Mutating a minibinder against an AIG2-like domain protein

The target is a gamma-glutamylcyclotransferase AIG2-like domain-containing protein from Bacteria candidate phyla.

Target sequence: MSVASDRVSSRAPCPSRTFSARCSRPSRPPDSSLPRAQSPRRRPRAATILFAYGTLMRGYGLHRLLASGAELLGPGRVRGTLLDLGDFPGLVDGAGRVLGEVYRLDDPELLAVLDRAEGYNFDRHRATVTLATGRRTRAWIYRYRGRRDRAVPIPDGDYRRAHPRPAAR

Starting binder sequence: QSKESDFELLEKVYNKIQELEKKGYGLSKSIKYESILINVLFEYYKNGGTPIPPDDVAFAEKLNKKLDEKIKKQ

Structure prediction before any mutation:
């Protein structure tokens, strides 16, 4: 998310993003345990559900990772506060609602690569997600753990409304 | 110097993957997702102006070693 969300040359790039402005100082060791906790592979692959609220969604820069190994189950929502961080959003604890897309991941290796793609400022957590059908399910979600000094809340929790893109697939 | 060296590493890994896929080498399953991520990183950084973060350099270094080991076994 934090790396690739902004630079797709054949598409309209997200404005005003530079990786040199990533305040995160991702000095985490390359072999670090943070995003590499790898705990998720205990469960069968068919049970792995991911909620995407930002650049992993259809039409955004990281979606190619999901499209290569995941099935879209439909729209959904989760409790929390959505922050606009300029080049990508971040979800934090809160009483609000965050809108997004729910995916089933069939390949456990994809989840490890998603951890890398989200980077140091995001941690993977389990949360209850409500699908548009009303059904509730447990899913992985990437929660933001970085600096907030320049963060702006997205009050309706809708990244697609805040940063529109054509929905491709 | 280090910035250009970092992008040259990223570009080398990107090109190596493109060549291996073009030749039909069996790189698909074990590094499929990593190759997609390299593609995304390359497209993001290729226009310059932004330093590549150390974590992305480390990722590219690790992947480069994996690819070299696979090539040696060919």
């Amino acid at each position: 998310m934090s790396v690739a969300s902004d630079r797709v040359s054949s598409r309209a790039p997200c404005p005003s993003r530079t990786f040199s402005a990533r305040c995160s100082r991702p000095s985490r060791p390359p072999d670090s345990s943070l995003p590499r906790a790898q705990s998720p592979r205990r469960r069968p692959r068919a049970a792995t559900i991911l909620f995407a609220y930002g650049t992993l969604m259809r039409g955004y820069g990281l979606h190619r990772l999901l499209a290569s190994g995941a099935e879209l189950l439909g729209p959904g929502r989760v409790r929390g506060t959505l922050l606009d961080l300029g080049d990508f959003p971040g979800l934090v604890d809160g009483a609000g609602r965050v809108l997004g897309e729910v995916y089933r991941l069939d390949d456990p290796e994809l989840l490890a690569v998603l951890d890398r793609a989200e980077g140091y400022n995001f941690d993977r957590h389990r949360a209850t997600v409500t699908l548009a059908t009303g059904r509730r399910t447990r899913a992985w979600i990437y929660r933001y753990r970085g600096r907030r000094d320049r963060a702006v809340p997205i009050p309706d929790g809708d990244y697609r409304r805040a940063h529109p893109r054509p929905a491709a697939r | 110097q280090s910035k250009e060296s970092d992008f040259e590493l990223l570009e080398k890994v990107y090109n190596k993957i493109q060549e291996l896929e073009k030749k039909g080498y069996g790189l698909s399953k074990s590094i499929k997702y990593e190759s997609i991520l390299i593609n995304v990183l390359f497209e993001y950084y290729k226009n310059g102006g932004t330093p590549i973060p150390p974590d992305d350099v480390a990722f590219a270094e690790k992947l480069n070693k994996k690819l070299d080991e696979k090539i040696k076994k060919q």

Nothing here is measured in a laboratory: every structure and every outcome is a computer prediction.

Problem. Suppose we claim that p.Leu41Gln, in the binder's second helix, impairs predicted recognition of the target. True?

Solution. Not true; predicted recognition improves greatly. The starting binder has no reliable placement, whereas this variant settles with Gln41 against target Val3. A polar side chain may suit this spot better, but that contact hardly explains so large an effect. The variant becomes the reference, the best design so far, on which we build and against which we compare.

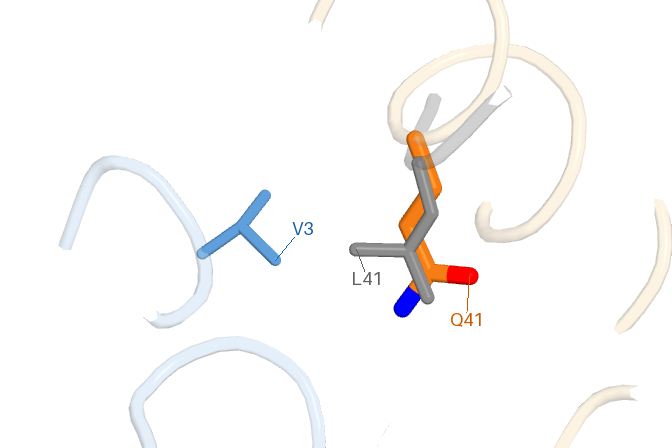
Binder p.Leu41Gln beside target Val3, with the old side chain gray, the new one orange and target residues blue. The close-ups each come from a single predicted structure, whose polar contacts are dashed; the text follows the consensus of the predictions, so the two can differ.

Problem. What happens to predicted affinity when p.Phe59Tyr is introduced into the third helix?

Solution. Predicted affinity rises, and this is our new reference. Both rings lie against target Arg116, so the added hydroxyl preserves that contact. The binder shifts: its Glu34 gains contact with target Val113 and a salt bridge to Arg116, while its Lys29 loses a salt bridge to target Asp107 and its Leu37 leaves Arg116. The benefit may come from this repositioning.

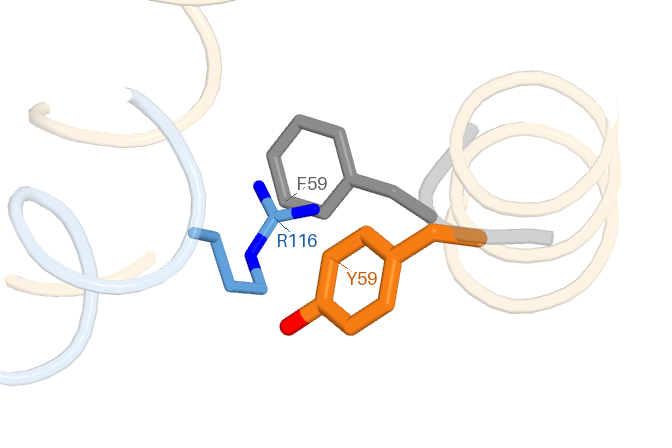
Binder p.Phe59Tyr beside target Arg116.

Problem. Up, down or flat: how does p.Tyr59Met affect modelled binding?

Solution. Down, sharply, so we keep Tyr59. The tyrosine rests on target Arg116; with methionine, the binder has no dependable placement. A flat aromatic ring, which phenylalanine also supplies, probably supports arginine better than a flexible chain does.

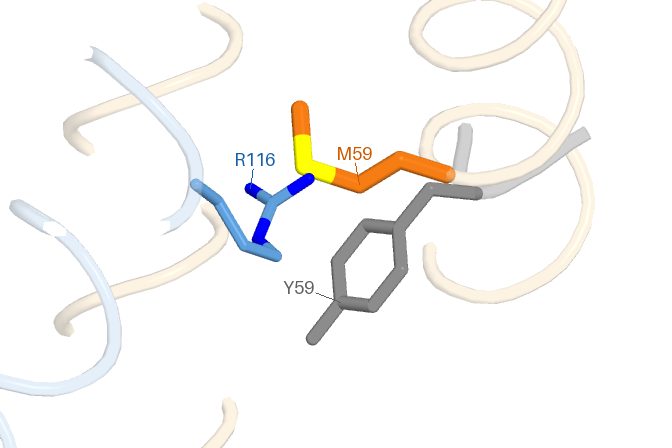
Binder p.Tyr59Met laid onto the reference pose, with target Arg116.

Problem. Do p.Tyr33Ala, p.Ile36Tyr and p.Tyr44Arg, all in the second helix, together weaken or strengthen predicted binding?

Solution. They weaken it greatly in the model, leaving no trustworthy complex, and are dropped. In the reference, Tyr33 nestles among target Ser68, Gly69, Asp107, Glu109, Leu110 and Val113, hydrogen bonding to Asp107. Ile36 meets target Arg64 and Leu65, and Tyr44 hydrogen bonds to target Asp87. Alanine could leave a hollow and the new tyrosine could crowd its neighbours, but we cannot apportion blame.

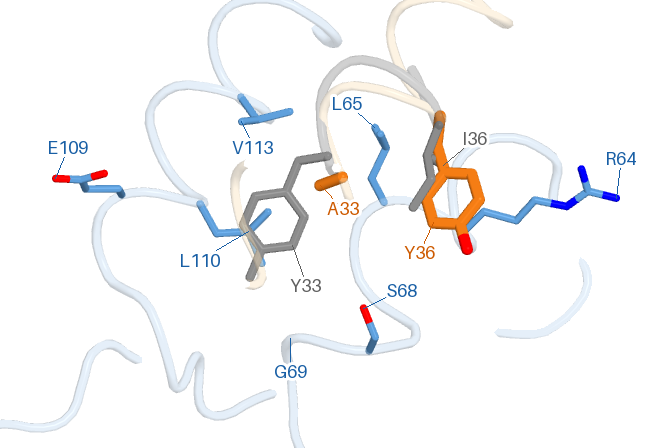
Binder p.Tyr33Ala and p.Ile36Tyr with target Arg64, Leu65, Ser68, Gly69, Glu109, Leu110 and Val113.

Problem. Does combining p.Tyr33Trp, p.Glu34Met and p.Glu43Arg in that helix enhance predicted binding?

Solution. No, predicted binding is much reduced, and the reference stands. No convincing placement remains. Tryptophan is bulkier than Tyr33 and lacks the hydroxyl suited to target Asp107. Methionine cannot keep Glu34's salt bridge to target Arg116, and Arg43 puts a positive charge where glutamate pairs with target Arg64. Any of these could contribute.

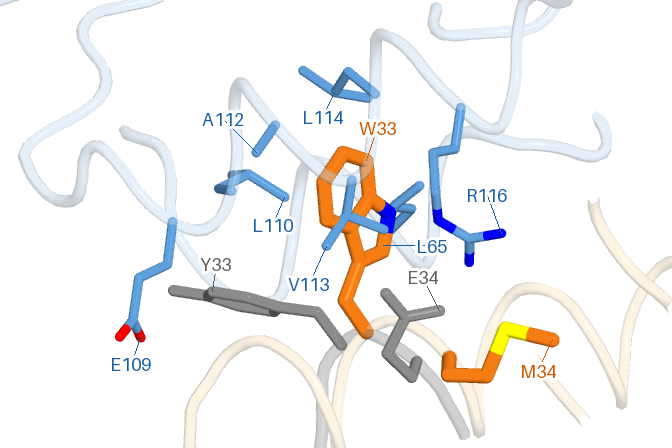
Binder p.Tyr33Trp and p.Glu34Met laid onto the reference pose, near target Leu65, Glu109, Leu110, Val113 and Arg116.

Problem. Predicted gain, loss or no change from p.Val40Ile with p.Gly48Lys, both in the second helix?

Solution. Gain, and both enter the reference. Val40 only grazes target Met1, Gly61, Leu62 and Arg64, whereas the slightly larger Ile40 sits against Leu62. Gly48 has no lasting contact, whereas Lys48 forms a salt bridge with Asp87 in a target loop. The binder also shifts. Better hydrophobic fit and charge pairing are both plausible reasons.

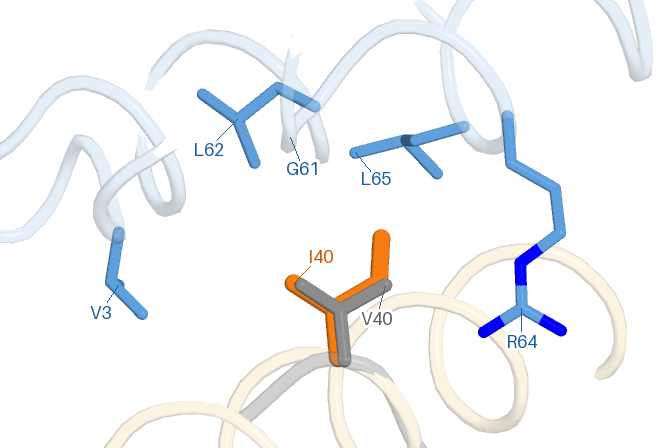
Binder p.Val40Ile, the old binder laid onto the new pose, with target Val3, Gly61, Leu62, Arg64 and Leu65.

Problem. True or false: p.Tyr44Lys, in the same helix, impairs predicted recognition?

Solution. True; predicted recognition suffers, so Tyr44 stays. The tyrosine touches target Met1 and hydrogen bonds to Asp87. Lysine might seem a natural partner for aspartate, yet it holds no persistent contact, and binder Lys29 regaining its salt bridge to target Asp107 does not compensate. The ring probably both supplies surface and positions the hydroxyl.

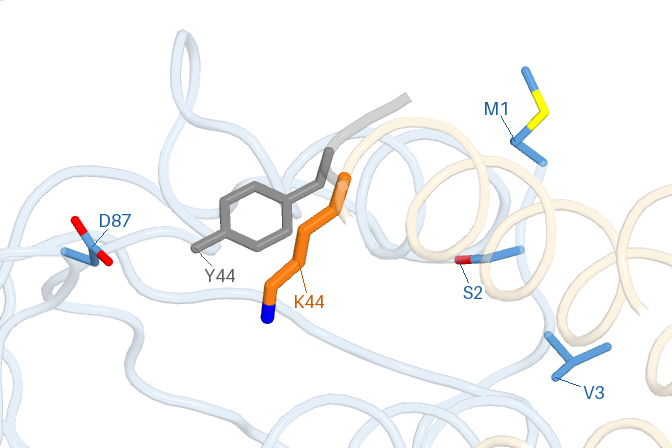
Binder p.Tyr44Lys with target Met1, Ser2, Val3 and Asp87.

Problem. What happens to predicted affinity with p.Lys12Tyr in the first helix, plus p.Ser30Thr and p.Glu34Gln in the second?

Solution. It falls steeply, the placement becomes uncertain, and we keep the reference. There, Lys12 has no regular target partner, Ser30 touches target Glu109 with a backbone hydrogen bond, and Glu34 meets target Val113 and pairs with Arg116. Neutralizing that glutamate is a possible cause, though this variant cannot isolate it.

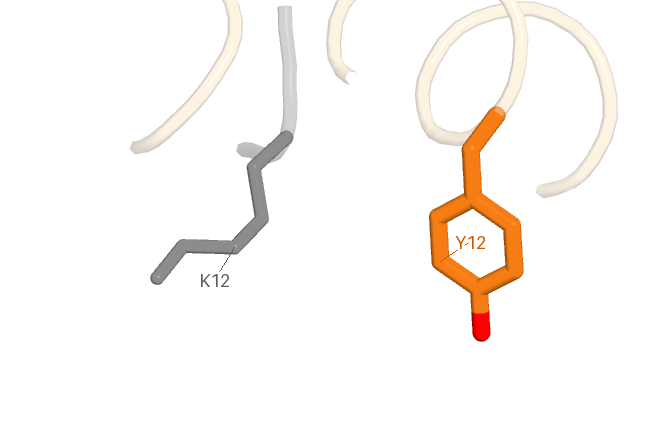
Binder p.Lys12Tyr laid onto the reference pose, with no target residue close enough to draw.

Problem. Up, down or flat for modelled binding: p.Ser30Thr and p.Ile38Val in the second helix, with p.Thr50Glu in the following loop?

Solution. Up, and all three join the reference. Thr30 gives up serine's backbone hydrogen bond and merely brushes target Glu109 and Val113. Positions 38 and 50 hold no stable target contact before or after. Nearby, binder Lys29 gains a salt bridge to target Asp107 and contact with Glu109, and binder Lys32 hydrogen bonds to the backbone of target Ser68. The benefit thus seems indirect, and Thr30 is evidently tolerable in this company.

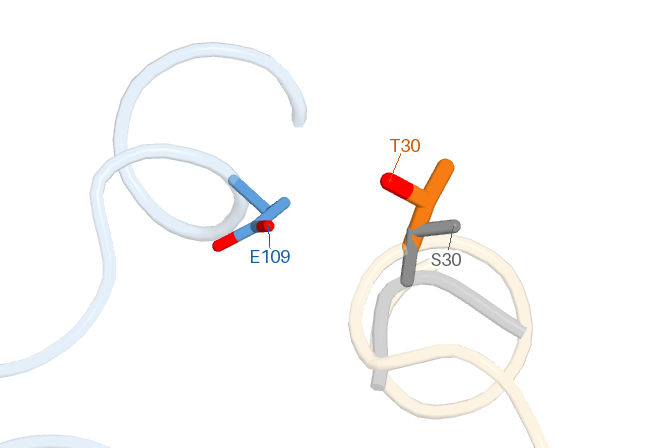
Binder p.Ser30Thr, the old binder laid onto the new pose, beside target Glu109.

Problem. Do p.Glu34Gln and p.Asn47Glu, in the second helix, weaken or strengthen predicted binding?

Solution. They weaken it severely in the model, which loses any reliable placement, so neither is kept. The contacts explain little: Glu34 now only skims target Val113, and Asn47 has no consistent partner. Every variant replacing Glu34 has fared badly, suggesting its charge matters, but each carries other mutations.

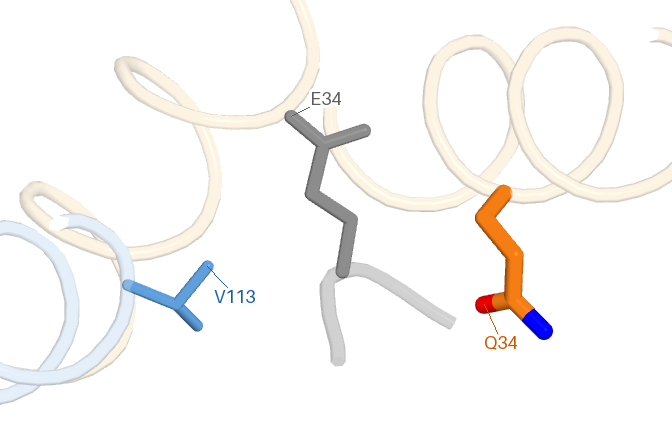
Binder p.Glu34Gln laid onto the reference pose, beside target Val113.

Problem. Does p.Asp6Gln, in the first helix, enhance predicted binding?

Solution. No, predicted binding is essentially unaltered, and Asp6 stays. The binder shifts, but neither side chain maintains contact with the target, which probably explains the indifference.

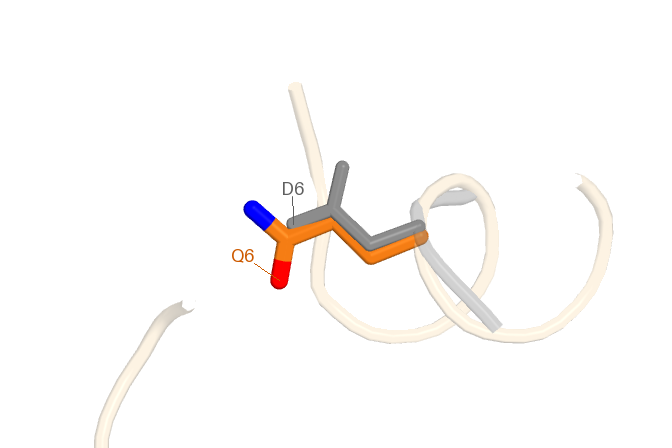
Binder p.Asp6Gln, with no target residue close enough to draw.

Problem. Predicted gain, loss or no change from p.Asp56Leu with p.Lys70Val, in the third helix?

Solution. A large loss, with no credible complex; the reference remains. Asp56 forms a salt bridge with target Arg116 that leucine cannot make. Lys70 has no lasting target contact, so the lost charge pair is the likelier cause, although valine could also unsettle the helix.

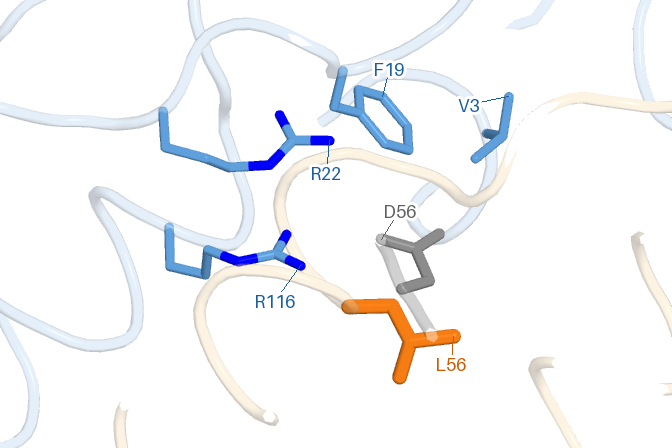
Binder p.Asp56Leu laid onto the reference pose, with target Val3, Phe19, Arg22 and Arg116.

Problem. Suppose we claim that p.Ser35Ala, in the second helix, impairs predicted recognition. True?

Solution. Not true; predicted recognition stays about steady, and we retain Ser35. Neither residue engages the target consistently. As the binder shifts, its Lys29 loses close contact with target Asp107 and Glu109, and its Lys32 loses the hydrogen bond to target Ser68, so those interactions appear somewhat dispensable.

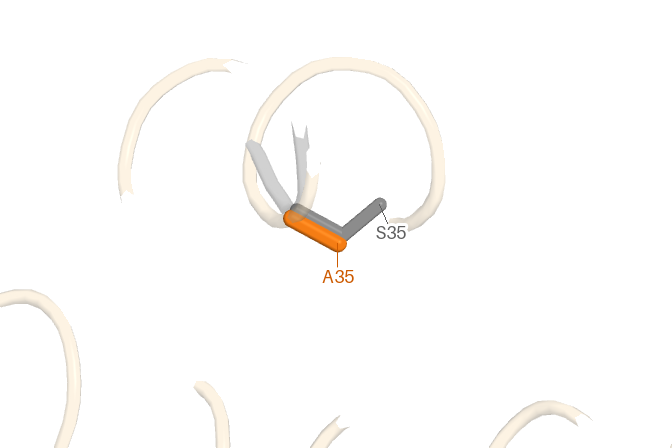
Binder p.Ser35Ala, with no target residue close enough to draw.

Problem. What happens to predicted affinity when p.Ile40Trp enters the second helix?

Solution. It falls, so Ile40 stays. Isoleucine rests against target Leu62 and Arg64, tryptophan against Gly61 and Leu62. Meanwhile, binder Lys29 loses its hold on target Asp107 and Glu109, salt bridge included. The bulky ring may disturb how the whole helix sits.

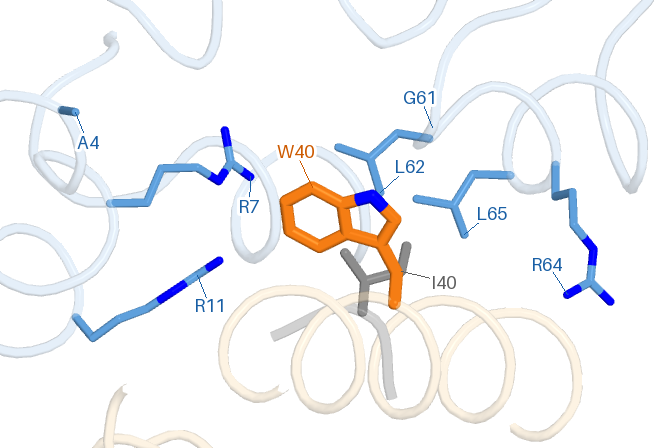
Binder p.Ile40Trp with target Ala4, Arg7, Arg11, Gly61, Leu62, Arg64 and Leu65.

Problem. Up, down or flat: how do p.Asp56Leu and p.Ile71Val, in the third helix, affect modelled binding?

Solution. Far down, and both are dropped. Again the salt bridge to target Arg116 is removed and the placement becomes unreliable. Ile71 makes no sustained target contact. A similar result with a different companion mutation points toward p.Asp56Leu, though we never see it alone.

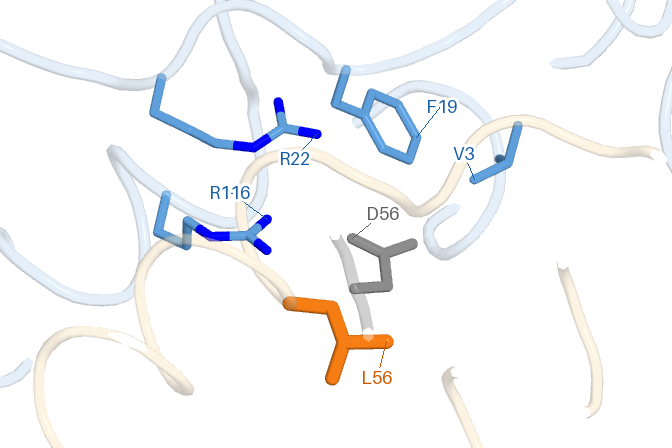
Binder p.Asp56Leu laid onto the reference pose, near target Val3, Phe19, Arg22 and Arg116.

Problem. Does p.Lys29Glu, in the second helix, weaken or strengthen predicted binding?

Solution. It weakens predicted binding greatly, leaving no dependable placement, and Lys29 stays. The lysine lies against target Asp107 and Glu109, forming a salt bridge with Asp107. Earlier references manage without that bridge, so repulsion between glutamate and this acidic patch probably matters more than its loss.

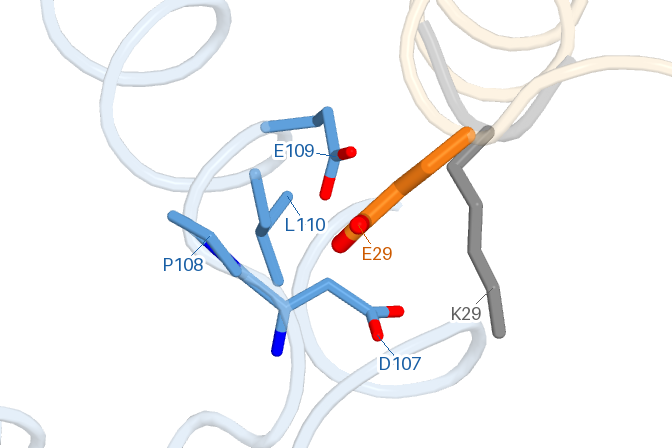
Binder p.Lys29Glu laid onto the reference pose, with target Asp107, Pro108, Glu109 and Leu110.

The best design overall carries p.Ser30Thr, p.Ile38Val, p.Val40Ile, p.Leu41Gln, p.Thr50Glu, p.Gly48Lys and p.Phe59Tyr. Its predicted binding is far better than the starting binder's, and its interface is modelled with confidence.

Final binder sequence: QSKESDFELLEKVYNKIQELEKKGYGLSKTIKYESILVNIQFEYYKNKGEPIPPDDVAYAEKLNKKLDEKIKKQ

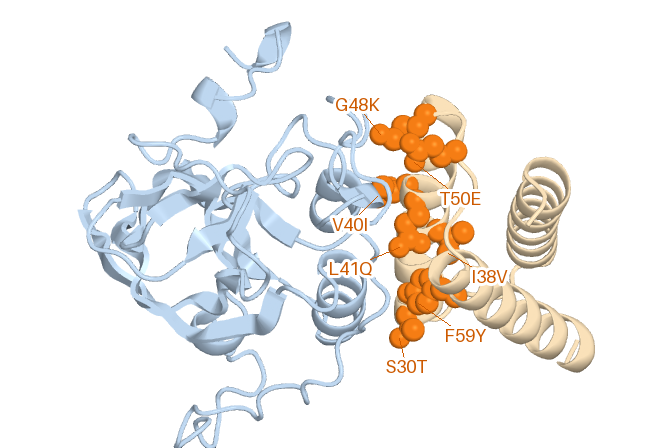
The final complex, with the target pale blue, the binder pale orange and side chains that differ from the start as orange spheres.

What does this target want? Along the binder's second helix, the predictions favor a positive Lys29 by target Asp107 and Glu109, with Tyr33 covering the area around Leu110 and Val113 and hydrogen bonding to Asp107. They favor moderate hydrophobic side chains in the middle: binder Ile36 on target Arg64 and Leu65, Leu37 on Leu65, Val113, Arg116 and Ala117, and Ile40 on Leu62 and Arg64. Binder Tyr44 meets target Val3 and Ala4 and hydrogen bonds to Asp87. Gln41 is worth keeping, although it is not among the main final contacts.

From the third helix, the predictions favor surrounding target Arg116 with an aromatic Tyr59, an acidic Asp56 and a backbone hydrogen bond from Asp55. They argue against glutamate at binder position 29, tryptophan at 40, lysine at 44 and methionine at 59. Less certainly, since these changes come only in combinations, they discourage replacing Tyr33 or removing the negative charge of Glu34 or Asp56.